Scientist: The target is the Glycan binding protein Y3-like domain-containing protein from unclassified Monosporascus.

Target sequence: MHTSFLVIVTAASSVLGGCFSGGENWATQKAIALSKAQDVCNNKYSKATFGSGQALGACYALDSDKQVDFVLEYIGGDTRTISAAECYDGFQKEINGCDHGGSTAYTNWKYTADPNAGACAPN

Starting minibinder: GMVRRYRRRAREDPSRIIIALVFRMSPGRFEALVGMARVEGDVFWRETDQSITLEARTLAEIERKVRRAVARRYGREALRRMRFDKSALRPNAV

The predicted pose of the binder on its target:
Amino acid sequence: MHTSFLVIVTAASSVLGGCFSGGENWATQKAIALSKAQDVCNNKYSKATFGSGQALGACYALDSDKQVDFVLEYIGGDTRTISAAECYDGFQKEINGCDHGGSTAYTNWKYTADPNAGACAPN
Amino acid sequence: GMVRRYRRRAREDPSRIIIALVFRMSPGRFEALVGMARVEGDVFWRETDQSITLEARTLAEIERKVRRAVARRYGREALRRMRFDKSALRPNAV
């Protein structure tokens, strides 16, 4: 009985965005994170063609003890490209609006900006 | 954010690894992204052909789902070689 009402209402949970509730925090490094978001959008993500469900990610150093992961996922059908401006706008919302980073899905794209301790993994 | 990594290096192509990223969205909501990553240049690139997105209510549940997804998609041997980095969860839990 009650569950039918609650299920319908909870479908709007994506409206609050996806700020992480814990984990590493940007602290004083939002400006450098925004700079790195612009870099990945200009030089990598806006030059790629995404297939349906494909995600691309990159890791950037912030300082000697922090790094950021930027993940961009295409959640629509067929294939799609993204402009550098649309790419940056999505990541800046997760940086500026979320003190621990976040992950939010929109109509076509899911953006994740996630600060972590330590260096980027491949080395 | 809360990042947990599972990695398996491919001996034939060391630039490719299997990665699982685990995020704590809220106290009772976890999400994970599982896929293939590619390492390039001075920026670590991750590229997945079709990522697997998972959700769970607890850390134990999301870990179980990640292990099952990796085993199903990449094989049980890939799962045995992966490490689950739990240290990423401690420094900022509070």

All structures and binding outcomes here are computed predictions, and none has been measured.

The first round changes binder Glu31 to Lys and Val39 to Leu. What happens?

Colleague: Glu31 forms a salt bridge with target Lys110, and Val39 rests on target Pro122. The pair is predicted to be deleterious. The variant has no reliable placement, so its contacts are unknown, though lysine facing lysine could repel. The starting sequence remains the working design.

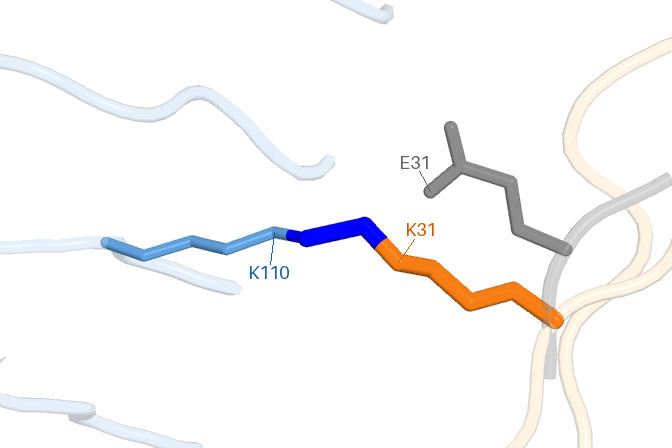
Glu31 to Lys near target Lys110, with the old side chain gray, the new orange and target residues blue. Throughout, dashed lines are the polar contacts of just the one model drawn; a bond that most other predictions lack is treated as absent in the text.

Scientist: What about Leu33 to Arg with Val43 to Ile?

Colleague: Leu33 grazes target Ala55, Val71 and Glu73, while loop residue Val43 brushes target Ala58, Cys59 and Tyr60. Predicted binding is weaker, and the pose is uncertain. Such light contacts don't explain the loss, and neither change is kept.

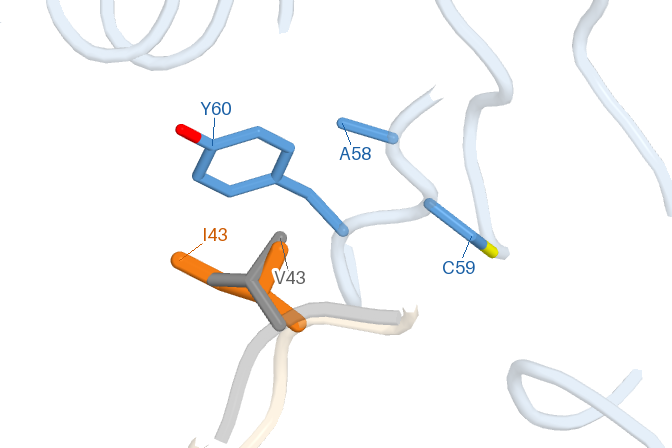
Val43 to Ile beside target Ala58, Cys59 and Tyr60.

Scientist: And Gly1 to Leu, Glu31 to Lys and Glu47 to Pro?

Colleague: Gly1's backbone hydrogen-bonds to target Gly22 and Asp114, Glu31 pairs with target Lys110, and Glu47, in the fourth strand, lies against target Leu56. These changes are expected to hurt and are dropped. No clear pose emerges. Proline lacks a backbone NH and could disrupt the strand, but either companion may contribute.

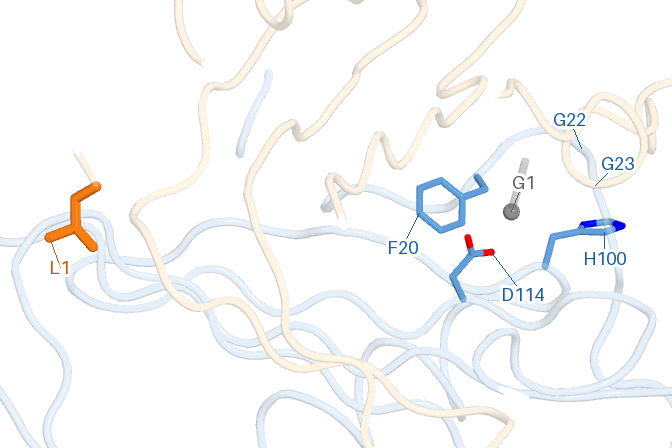
Gly1 to Leu, overlaid on the earlier pose near target Gly22 and Asp114.

Scientist: Next, Val3 to Glu and Glu40 to Gln?

Colleague: Val3, in the first strand, sits against target Asp114 and Asn116; Glu40 just reaches target Lys44. The prediction is weaker binding, with no dependable arrangement, so both are discarded. Placing a negative charge beside Asp114 and removing one near Lys44 could each be costly.

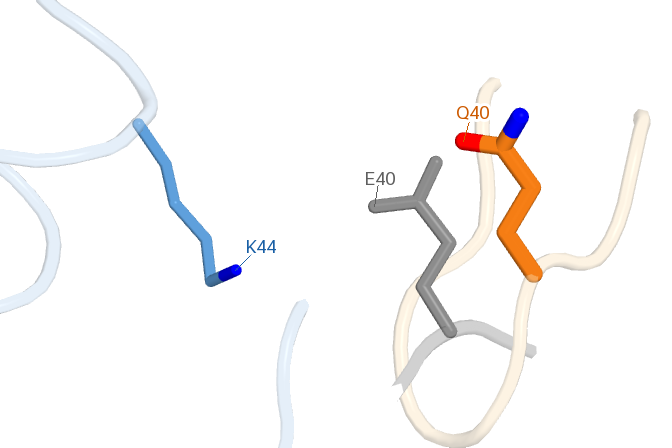
Glu40 to Gln near target Lys44.

Scientist: How do Glu47 to Asp and Thr58 to Ser fare?

Colleague: Glu47 leans on target Leu56, and Thr58 has no lasting target contact. Although conservative, the pair is predicted to be deleterious and is left behind. The docking is unclear, but aspartate is shorter and less suited to strands, which may matter.

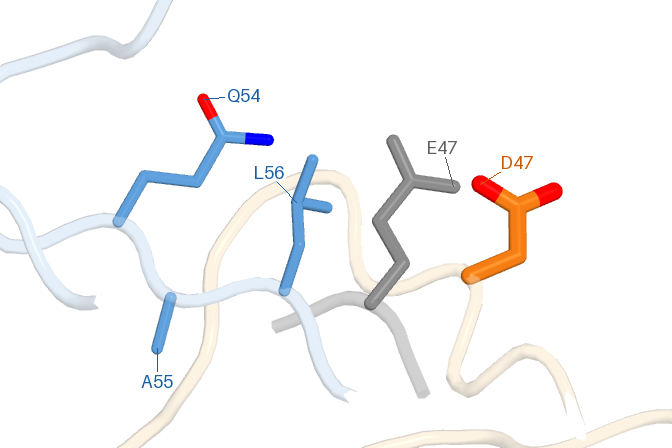
Glu47 to Asp beside target Gln54, Ala55 and Leu56.

Scientist: What of Phe23 to Tyr with Met25 to Ala?

Colleague: Both second-strand residues cover target Phe20, and Phe23 also meets target Thr112 and Asp114. Predicted binding weakens and the pose is unresolved, so the originals stay. Alanine probably gives up hydrophobic cover, and tyrosine's hydroxyl may be hard to accommodate.

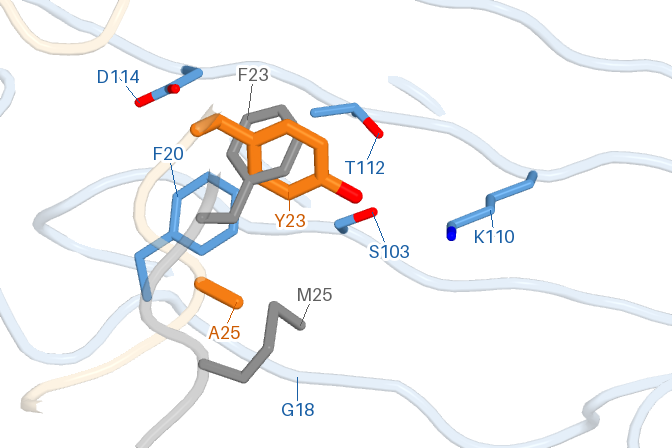
Phe23 to Tyr and Met25 to Ala near target Phe20, Thr112 and Asp114.

Scientist: Then Glu31 to Ala and Glu40 to Lys?

Colleague: These third-strand glutamates face target lysines, Glu31 bridging to Lys110 and Glu40 skimming Lys44. The changes are expected to hurt, and neither carries forward. There is no trustworthy pose, though lost charge attraction is a plausible cause.

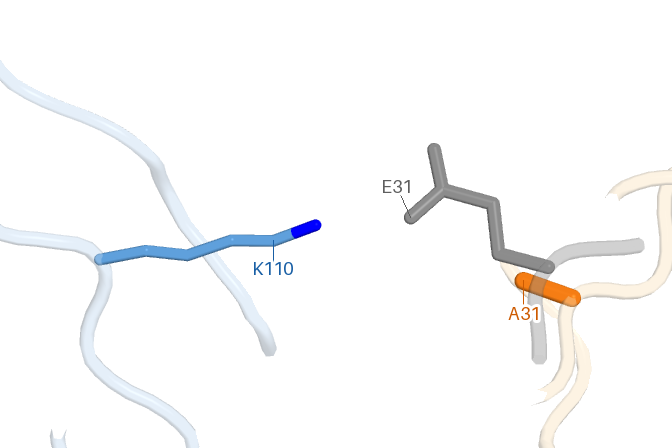
Glu31 to Ala, overlaid on the earlier pose near target Lys110.

Scientist: Suppose we take Gly1 to Gln, Met25 to Gln and Asn92 to Arg?

Colleague: Gly1 bonds to target Gly22 and Asp114, Met25 covers target Phe20, and Asn92 lightly meets target Gly23 and Glu24. Binding is predicted to be weaker, so the set is dropped. Placement is doubtful; polar glutamine may suit the Phe20 ring less than methionine does.

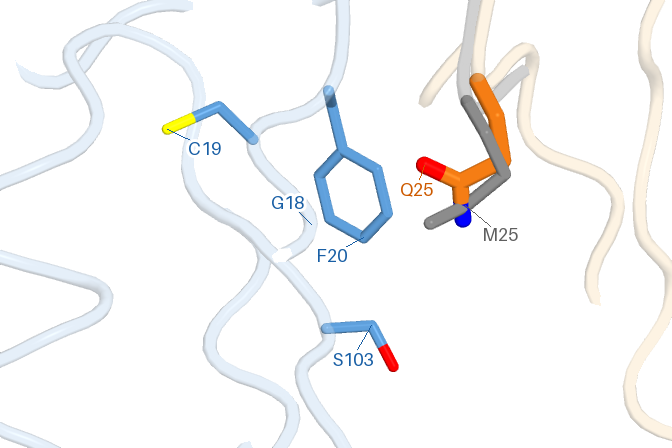
Met25 to Gln, overlaid on the earlier pose near target Gly18 and Phe20.

Scientist: And Met25 to Leu, Trp45 to Pro and Glu47 to Leu?

Colleague: Met25 contacts target Phe20, and Glu47 target Leu56. Trp45, in the fourth strand, spreads over target Val40, Lys44, Tyr45 and Ala58. The combination is predicted to be deleterious and isn't kept. No firm pose results. Proline removes a large ring and may distort the strand, though it isn't tested alone.

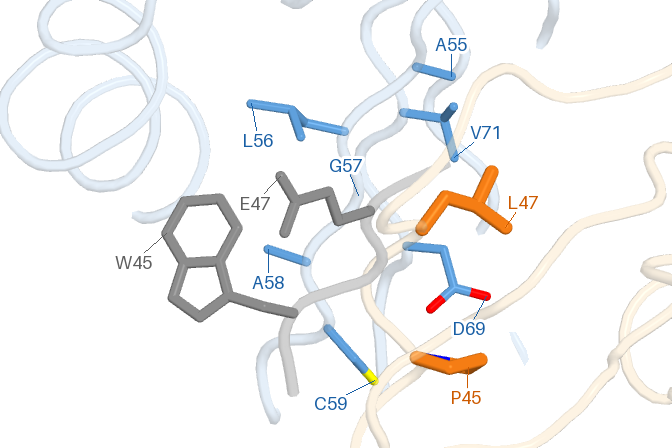
Trp45 to Pro and Glu47 to Leu, overlaid on the earlier pose along target Ala55 to Cys59.

Scientist: What follows from Gly1 to His with Glu40 to Met?

Colleague: Gly1 holds target Gly22 and Asp114 through its backbone, and Glu40 is at the edge of target Lys44. The pair is expected to hurt, leaving the working design unchanged. With the pose uncertain, crowding at the terminus and loss of the acid are only guesses.

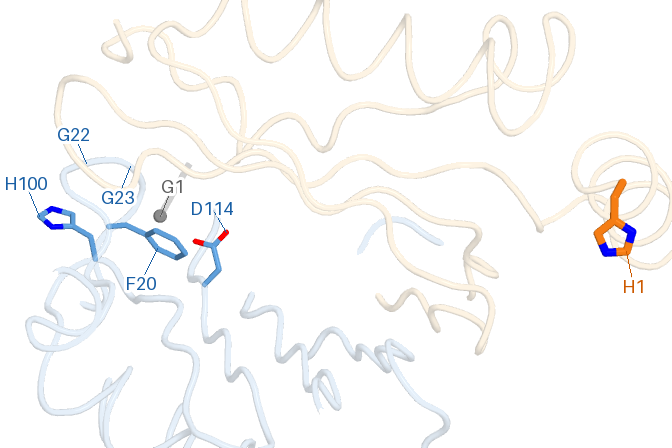
Gly1 to His, overlaid on the earlier pose near target Gly22 and Asp114.

Scientist: How about Val43 to Gly, Gln50 to Arg and Asp85 to Asn?

Colleague: All are in loops. Val43 brushes target Ala58, Cys59 and Tyr60, Gln50 grazes target Gly53, and Asp85 makes no steady contact. Predicted binding is much stronger, and this becomes the working design.

The pose shifts, and Gly43 now makes a backbone hydrogen bond with target Cys59, formerly Phe44's partner. The strand pairing slips by one residue, bringing Trp45 opposite target Gly57 and Glu47 opposite target Ala55. Phe44 gains target Tyr60, although Glu31 loses its salt bridge. Arg50 makes only glancing contact and Asn85 nothing persistent. Removing the branched valine may permit the new alignment, but no change is isolated.

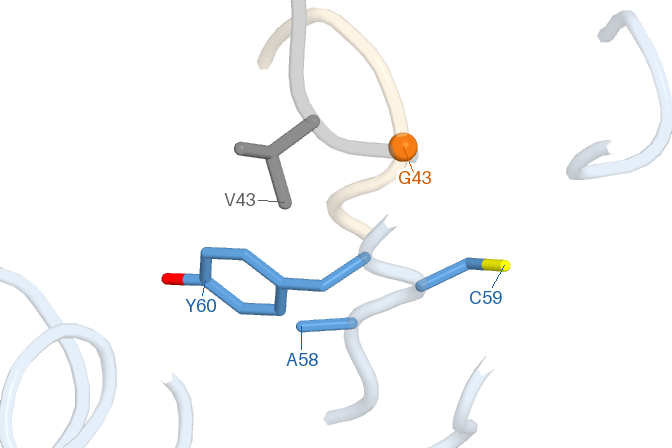
Val43 to Gly beside target Ala58, Cys59 and Tyr60.

Scientist: From there, Phe44 to Leu, Asn85 to Gly and Pro91 to Lys?

Colleague: Phe44 nestles against target Lys44, Ala58 and Tyr60; the other two have no regular contact. The set is predicted to be neutral and isn't adopted. In a shifted pose, Leu44 meets target Lys44, Tyr45 and Leu56, Lys91 reaches target Ala117, and Gly43 loses its bond to target Cys59. Gains and losses may cancel.

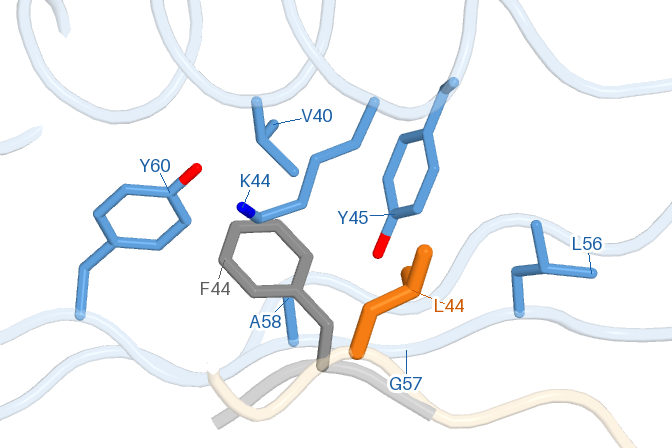
Phe44 to Leu among target Lys44, Tyr45, Leu56, Ala58 and Tyr60.

Scientist: What about Pro27 to Leu and Glu47 to Ser?

Colleague: Loop residue Pro27 skims target Ser21. Glu47 hydrogen-bonds to target Gln54 and Ala55 and also rests on the latter. The pair is predicted to be beneficial, and both enter the working design.

Ser47 keeps the hydrogen bonds but not the packing, while Leu27 has no steady partner. As the pose adjusts, Ser26 gains hydrogen bonds to target Cys19's backbone, and Met25 reaches target Gly18. Removing proline may let that loop settle, though serine could share the credit.

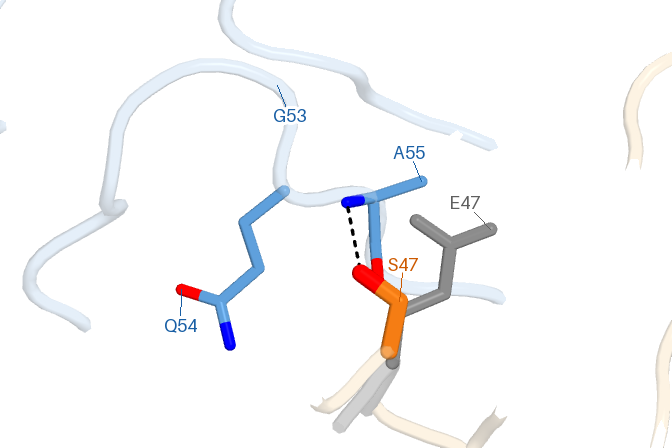
Glu47 to Ser beside target Gly53, Gln54 and Ala55.

Scientist: Now Arg9 to Ala, Phe23 to Pro and Trp45 to Tyr?

Colleague: Arg9 hydrogen-bonds to target Asn123's backbone, and Phe23 lies on target Phe20, Thr112 and Asp114. Trp45 covers target Ala55, Leu56, Gly57 and Val71. These changes are expected to hurt greatly, so none stays.

Ala9 loses its contact, Pro23 retains only Phe20, and Tyr45 only Gly57. The pose moves, and Met25, Ser26 and Ser51 lose hydrogen bonds. Weakening both aromatic anchors probably unsettles the interface.

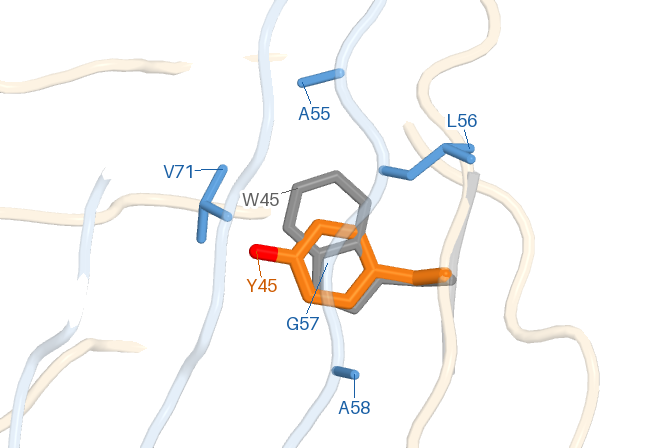
Trp45 to Tyr near target Ala55, Leu56, Gly57 and Val71.

Scientist: And Gly43 to Asp with Ser47 to Gln?

Colleague: Gly43 pairs with target Cys59's backbone, and Ser47 bonds to target Gln54 and Ala55. Predicted binding is stronger, so the working design takes both.

The bonds persist, while Asp43 adds packing against Cys59 and Gln47 against Ala55. Binder Asp42 and Phe44 gain backbone hydrogen bonds to target Asn123, and Ser51 bonds to target Glu73. The larger side chains seem to add contact without disturbing the pairing, so glycine isn't required at position 43.

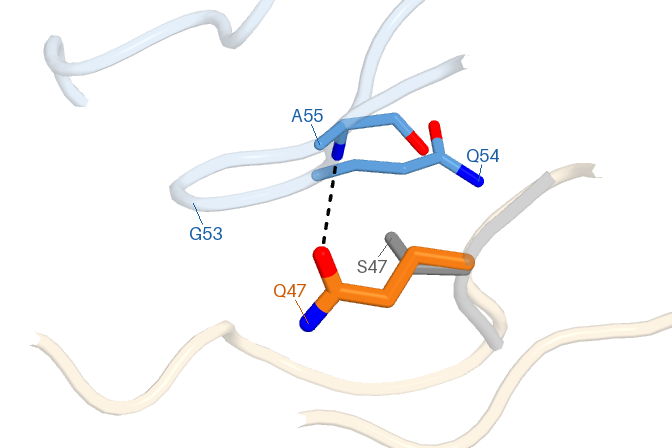
Ser47 to Gln beside target Gly53, Gln54 and Ala55.

Scientist: What happens with Phe44 to Trp and Trp45 to Phe?

Colleague: Phe44 touches target Lys44, Ala58, Tyr60 and Asn123, and Trp45 spans target Ala55 to Gly57 and Val71. The swap is predicted to be strongly deleterious and is set aside. Trp44 picks up Leu56 but loses Tyr60 and Asn123, while Phe45 misses Ala55 and Val71. Ring shape appears to matter, beyond simply being aromatic.

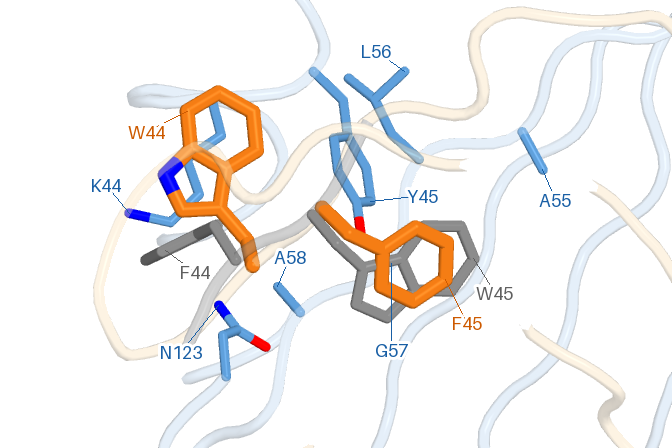
Phe44 to Trp and Trp45 to Phe near target Lys44, Ala55, Leu56, Gly57 and Ala58.

Scientist: And Trp45 to His with Arg90 to Lys?

Colleague: Trp45 covers that same patch, including target Val71, while Arg90 brushes target Gly23 and Glu24. Predicted binding is far weaker, and the working design stands.

His45 keeps its backbone bond and packing with target Gly57 but touches little else, and Lys90 has no lasting contact. Phe44 also loses target Tyr60, and scattered new contacts don't appear to compensate. As with tyrosine and phenylalanine, the smaller ring probably cannot span the patch.

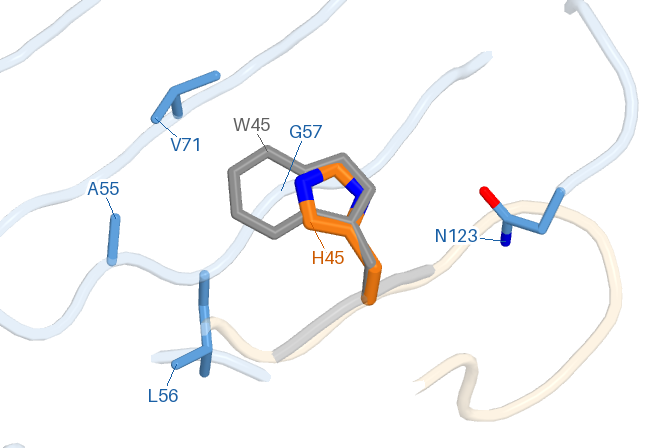
Trp45 to His near target Ala55, Leu56, Gly57 and Val71.

Scientist: Which design is best overall?

Colleague: The one from round fifteen, with a confidently modelled interface and far stronger predicted binding than the start. Its net changes are Pro27 to Leu, Val43 to Asp, Glu47 to Gln, Gln50 to Arg and Asp85 to Asn.

Final sequence: GMVRRYRRRAREDPSRIIIALVFRMSLGRFEALVGMARVEGDDFWRQTDRSITLEARTLAEIERKVRRAVARRYGREALRRMRFNKSALRPNAV

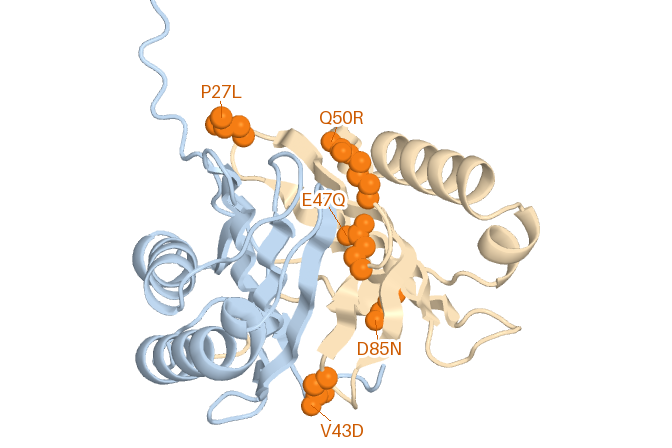
The final complex, with the target pale blue, the binder pale orange and side chains differing from the start as orange spheres.

Scientist: So what does this target want from a binder?

Colleague: The predictions favor backbone pairing along target Gly53 to Cys59, through binder positions 43, 45, 47 and 51. They favor tryptophan at 45, reaching target Val71, and phenylalanine at 44, where leucine seems tolerable. Aspartate suits 43, and an uncharged polar residue such as glutamine suits 47.

At a second patch, binder Phe23 and Met25 supply hydrophobic cover for target Phe20, while positions 1, 24, 25 and 26 hydrogen-bond to the surrounding loop. Binder Arg5 and Glu31 complement target Asp69 and Lys110, although the Glu31 bridge comes and goes.

The predictions argue against smaller rings at 45, proline in the contacting strands, branched valine or isoleucine at 43, and replacing Gly1, Met25 or the acids at 31 and 40. Every change came with others, so these preferences are inferences, best supported for Trp45.